Designing a minibinder against bacterial shikimate kinase

The target is a bacterial shikimate kinase, with this sequence: MKNIVLTGFMGTGKTTVGKKVATTLHFNFIDTDKLVEKMAGMSVAEIFEKHGEEYFRKLEKAAVIKASRLKNHVIATGGGVVLNPSNIVQLRKNGVIILLKARPEVILRNISKTKDRPLLAVEDPEKRIRELLEEREPFYRFADYTIDVSDKTIEEVAEEVIRAYIKLKGR

The starting binder is: MRRKLSKIEYLLLFEEMFLFKRELKRKGFRRIERKYRAFRRFLKENGATGFLRELERAFRAYLRRRRQ

All structures here are computed rather than measured, so read every effect on binding as a prediction.

Round 1 pairs R3F with E16V. The binder's Arg3, in a loop, has no steady target contact, while its Glu16, on the first helix, lies against the target's Leu120 and forms a salt bridge with Arg128. The pair is predicted to be unfavorable, and the starting design remains the reference. No reliable pose emerges. Losing the polar link to Arg128 may matter, but the two edits cannot be separated.

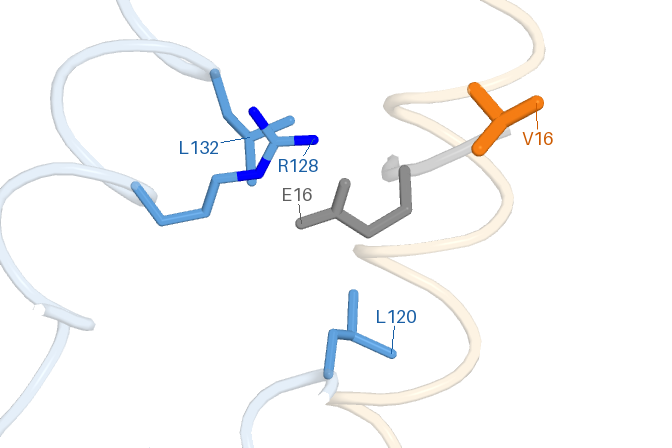
E16V overlaid on the reference pose near the target's Leu120, Arg128 and Leu132, with the old side chain gray, the new one orange and target residues blue. These views use one predicted model apiece and draw its polar contacts as dashes; the description keeps to bonds found in a majority of the models.

Round 2 combines E15V and A48P. The binder's Glu15 rests on the target's Phe9 and Leu132 and pairs with Arg136, while its loop residue Ala48 only grazes the target's Glu49. This form is predicted to grip less tightly and is dropped. Its placement is uncertain. Valine cannot keep the salt bridge, though proline could also be distorting the loop.

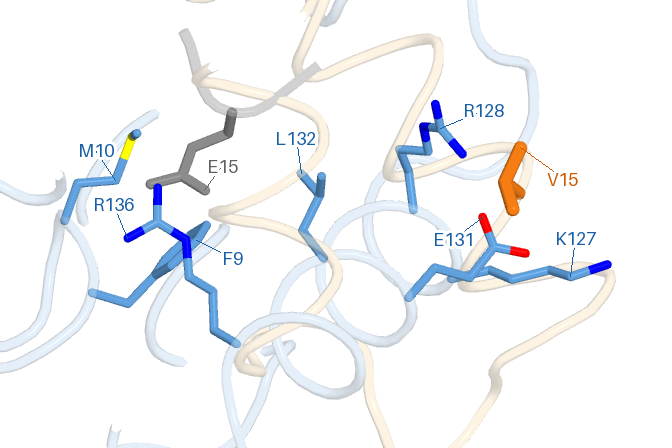
E15V overlaid on the reference pose near the target's Phe9, Leu132 and Arg136.

Round 3 makes E9D, shortening a first-helix glutamate that just brushes the target's Arg117. Versus the reference, it is predicted to bind better, and it becomes the new reference. Asp9 forms a salt bridge with Arg117, and the binder's Ser6 gains a hydrogen bond to the same arginine. The shorter side chain probably holds its charge in a more useful place.

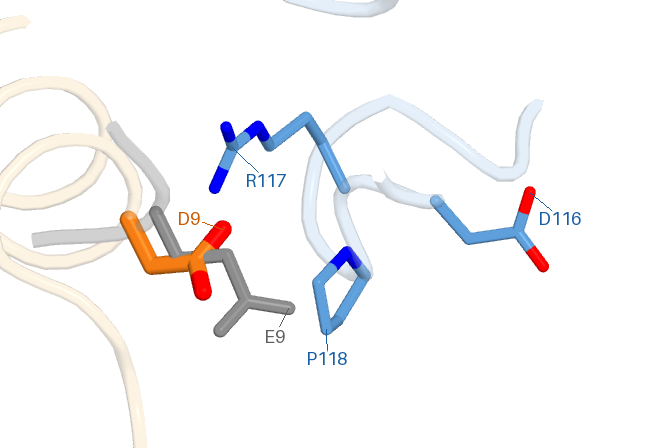
E9D beside the target's Asp116, Arg117 and Pro118.

Round 4 tries R26H with G47K. The binder's Arg26 forms a salt bridge with the target's Glu135, and its loop residue Gly47 scarcely reaches Glu49. The predicted effect is about neutral, so the reference stands. Neither new residue makes a steady contact. The Arg26 bridge looks dispensable, perhaps because the binder's Arg22 also pairs with Glu135.

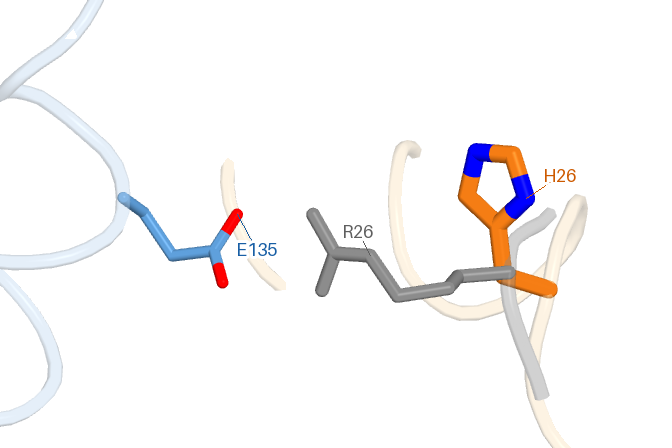
R26H near the target's Glu135.

Round 5 is L12M. The binder's Leu12 nestles among the target's Met10, Ile111, Arg117, Leu119 and Leu120. The methionine form is expected to grip about as tightly and is not adopted. Met12 keeps only Met10 and Leu120, and the binder's Ser6 and Ile8 let go of Arg117. This mostly greasy patch seems to accept another flexible hydrophobic side chain without rewarding it.

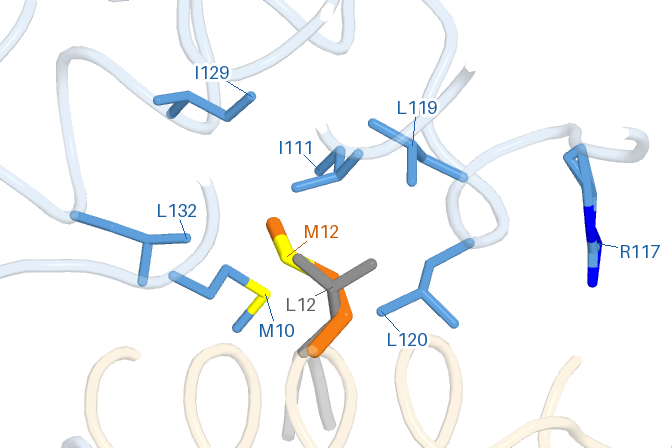
L12M among the target's Met10, Ile111, Arg117, Leu119 and Leu120.

Round 6 makes G50F on the binder's third helix, where the glycine backbone hydrogen bonds to the target's Glu49. Against the reference, predicted binding is far worse, and the edit is discarded. The complex has no dependable pose. With the backbone this close to the target, there may simply be no room for a ring.

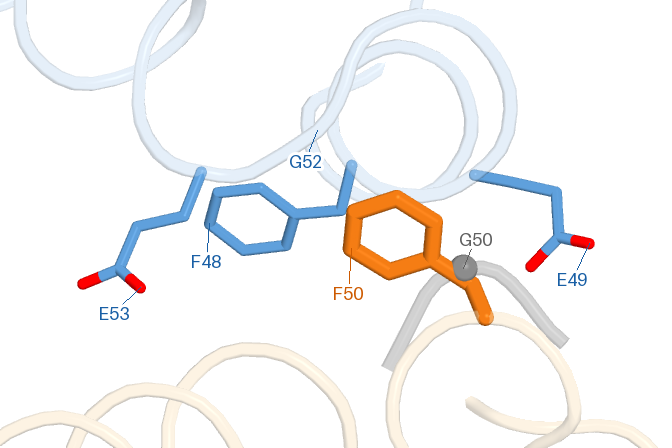
G50F near the target's Phe48, Glu49 and Glu53.

Round 7 tries L12K, again replacing the leucine that sits against the target's Met10, Ile111, Arg117, Leu119 and Leu120. The prediction is strongly unfavorable, and leucine stays. The variant cannot be placed with confidence. Since methionine is tolerated, the likely problem is a positive charge among nonpolar side chains and close to Arg117.

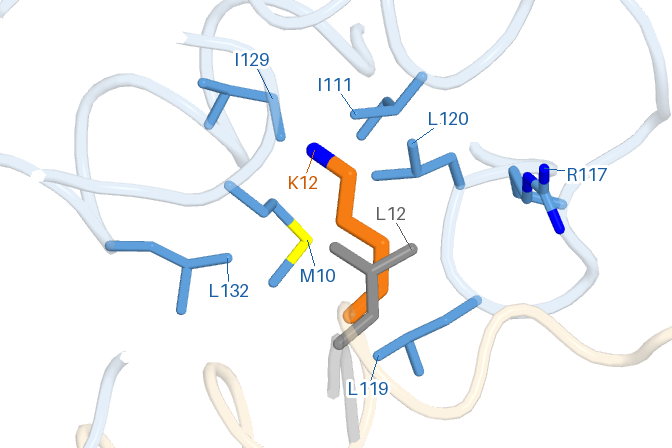
L12K overlaid on the reference pose among the target's Met10, Ile111, Arg117, Leu119 and Leu120.

Round 8 is K21L, at a first-helix lysine that forms a salt bridge with the target's Glu53. This form is predicted to hold the target less tightly and is set aside. Leu21 finds no steady partner. Farther along, the binder's Asp9 trades its bridge with Arg117 for a hydrogen bond to the Leu119 backbone. Leucine offers an acidic neighbor nothing, which may explain the loss, though the contacts rearrange too.

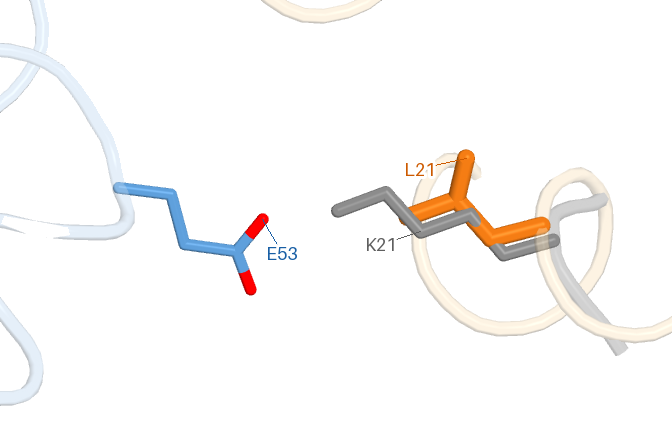
K21L near the target's Glu53.

Round 9 makes D9F, replacing the aspartate paired with the target's Arg117. Versus the reference, it is predicted to bind far worse, so Asp9 remains. No trustworthy pose is found. Taken with the advantage of aspartate over glutamate, this suggests that the spot beside this target loop suits a short polar side chain.

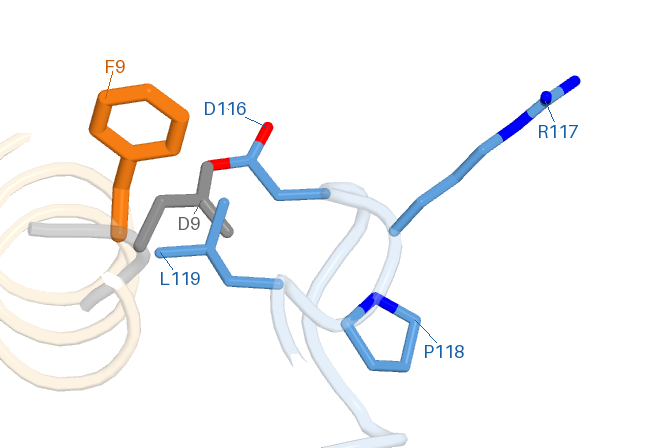
D9F near the target's Asp116, Arg117, Pro118 and Leu119.

Round 10 combines F14A and E16N. The binder's Phe14 touches the target's Phe48, Glu53, Arg57, Gly80 and Leu83, while its Glu16 lies against Leu119 and bridges to Arg128. The pair is predicted to be favorable, and both edits enter the reference. The pose shifts. Ala14 only skims the surface, Asn16 hydrogen bonds to Arg128, and the binder's Lys7, Asp9 and Leu11 gain packing against Val44, Leu119 and Phe48, respectively. Removing the ring may let the helix settle differently, but neither edit is tested alone.

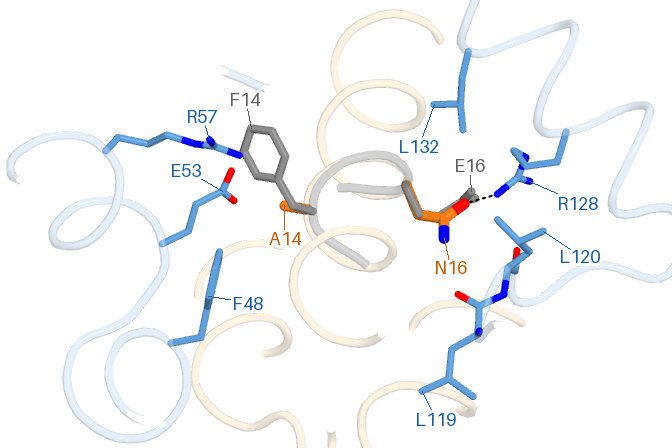
F14A and E16N with the target's Phe48, Glu53, Arg57, Leu119 and Arg128.

Round 11 is E15D, shortening the glutamate that contacts the target's Phe9 and Leu132 and bridges to Arg136. The aspartate form is expected to grip less tightly and is not kept. The binder moves, with Asp15 now pairing with Arg57, hydrogen bonding to the Gly80 backbone and touching Leu83. The binder's Lys7 loses its salt bridge with Asp33. Charge alone seems insufficient at position 15, where glutamate's extra reach probably sustains the original arrangement.

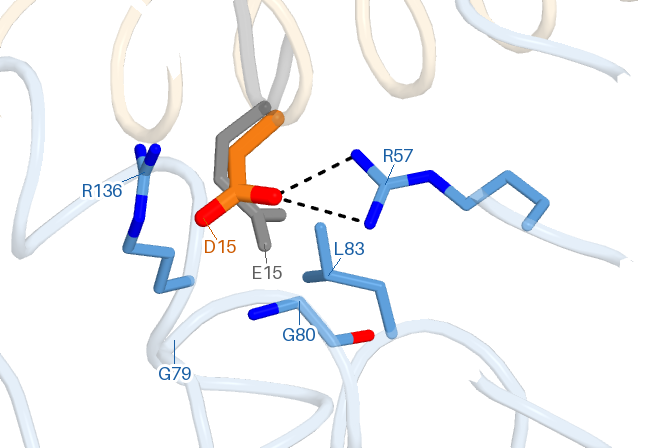
E15D near the target's Arg57, Gly80, Leu83 and Arg136, with the earlier binder overlaid on the new pose.

Round 12 pairs E15Q with F51S. The binder's Glu15 is the partner of the target's Arg136, and its Phe51, on the third helix, leans on Phe48 and Glu53. Compared with the reference, predicted binding is far worse, and neither edit is retained. The pose is unresolved. A charge and an aromatic contact are removed together, and either could account for the result.

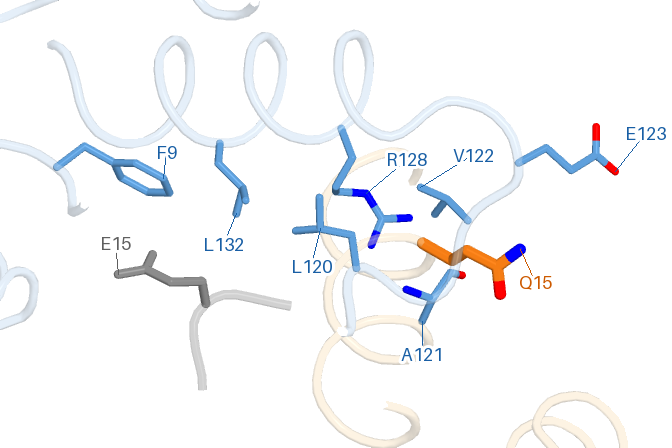
E15Q overlaid on the reference pose near the target's Phe9, Arg128 and Leu132.

Round 13 makes Y10L. The binder's Tyr10, on the first helix, covers the target's Ala45, Phe48 and Glu49. The edit is predicted to be very unfavorable, so tyrosine stays. Leu10 keeps Ala45 and Phe48 but misses Glu49, and the binder's Leu19 comes away from Arg128 and Leu132. The broad ring may help seat the whole helix, although these modest contact changes do not fully explain so large a drop.

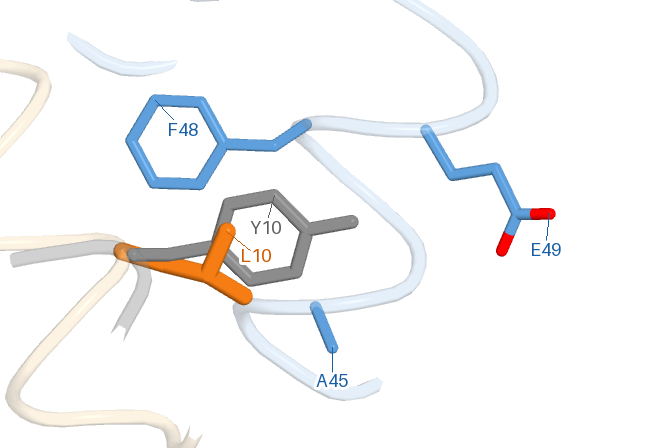
Y10L against the target's Ala45, Phe48 and Glu49.

Round 14 combines L12Q and E15L. The binder's Leu12 now contacts the target's Met10, Ile111, Pro118 and Leu120, and its Glu15 still meets Phe9, Leu132 and Arg136. This form is predicted to grip far less tightly and is dropped. No convincing pose appears. A polar group enters a greasy patch while Arg136 loses its acidic partner, and both are plausible costs.

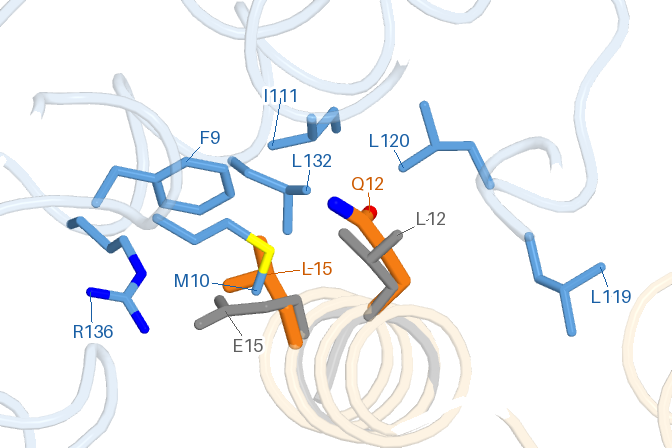
L12Q and E15L overlaid on the reference pose near the target's Phe9, Met10, Ile111, Leu120, Leu132 and Arg136.

Round 15 tries E15Q with K35R. Glu15 bridges to the target's Arg136, while Lys35, on the binder's second helix, pairs with Glu131 and lies near the like-charged Arg128. Versus the reference, the pair is expected to bind far worse and is left behind. Its placement is again uncertain. Both glutamine variants fare badly with different companion edits, which points toward the lost charge at position 15 without isolating it.

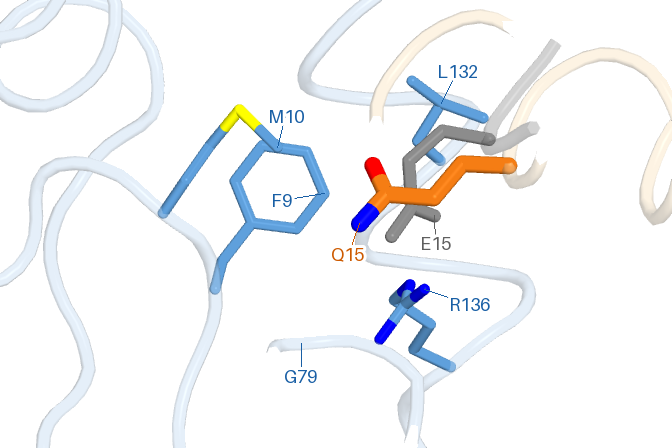
E15Q near the target's Phe9, Leu132 and Arg136.

Round 16 is F51E, replacing the binder's ring that rests on the target's Phe48 and Glu53. The computed effect is strongly unfavorable, and Phe51 is retained. There is no reliable pose to inspect. Glutamate gives up aromatic packing and would bring a negative charge close to Glu53, and both probably hurt.

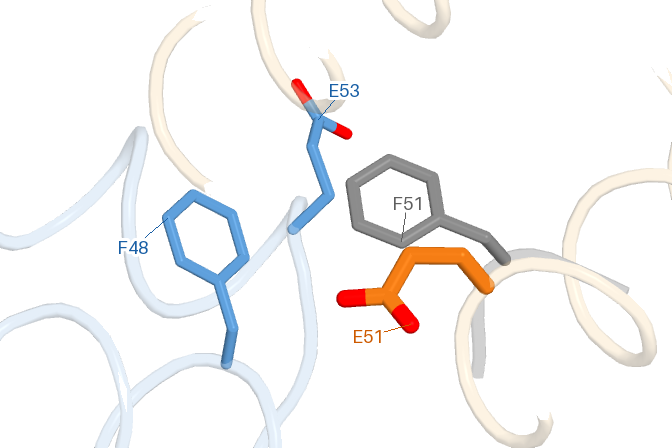
F51E near the target's Phe48 and Glu53.

Round 17 pairs L19Y with F39L. The binder's Leu19 lies along the target's Arg128, Glu131, Leu132 and Glu135, while its Phe39, on the second helix, has no steady target contact. This form is predicted to grip less tightly, leaving the reference unchanged. Tyr19 touches only Leu132 and Glu135, and Leu39 stays off the interface. The binder's Asp9 regains its bridge to Arg117, evidently without making up the difference. Tyrosine may fit this helix face poorly, or Leu39 may disturb the binder's own packing.

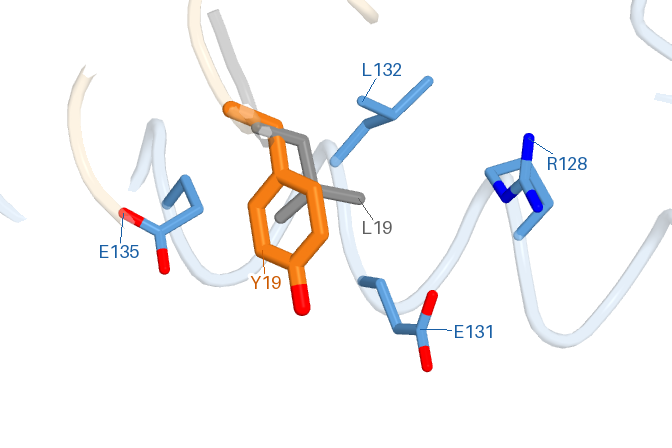
L19Y along the target's Arg128, Glu131, Leu132 and Glu135.

Round 18 combines N16Y and F18W. The binder's Asn16 hydrogen bonds to the target's Arg128, and its Phe18 contacts Leu83, Glu135 and Phe139. Against the reference, the pair is predicted to bind better, and both edits are kept. Tyr16 packs against Arg128 and Leu132, while Trp18 keeps the phenylalanine's partners and adds Leu132 and Arg136. The larger rings probably cover more of this target helix, though their separate contributions are unknown.

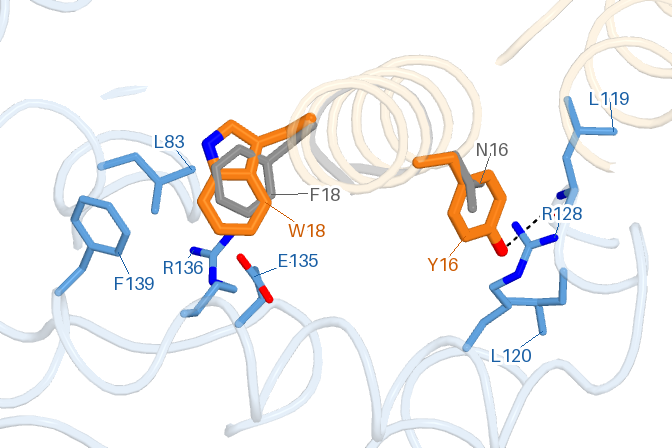
N16Y and F18W with the target's Leu83, Arg128, Glu135, Arg136 and Phe139.

That variant is the best design overall. It differs from the start by E9D, F14A, E16Y and F18W, has a confidently modeled interface, and is predicted to bind far better.

Its sequence is: MRRKLSKIDYLLLAEYMWLFKRELKRKGFRRIERKYRAFRRFLKENGATGFLRELERAFRAYLRRRRQ

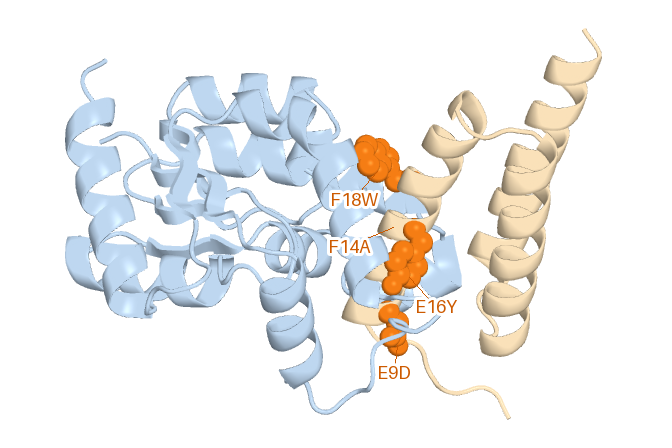
The final complex, with the target pale blue, the binder pale orange and side chains that differ from the start as orange spheres.

The predictions favor a binder whose first helix carries most of the interface. Position 15 does best as glutamate, reaching the target's Arg136. Position 10 favors tyrosine over leucine against Ala45, Phe48 and Glu49, with the binder's Phe51 also covering Phe48. Position 12 wants a hydrophobic side chain, leucine or methionine, by the target's Met10. Position 9 prefers aspartate, which pairs with Arg117 in an earlier pose and hydrogen bonds to the Leu119 backbone in the final one. Alanine at 14, aromatic rings at 16 and 18, and leucine at 19 are favored too, although that evidence comes from paired edits.

The models argue against lysine at 12, an acid at 51, a bulky ring at 9 or 50, leucine in place of Lys21, and shortening or neutralizing Glu15. Salt bridges are worth judging one at a time, since the binder gives up those at 16 and 26 in paired edits at no predicted net cost, while every variant that replaces Glu15 is predicted to bind worse.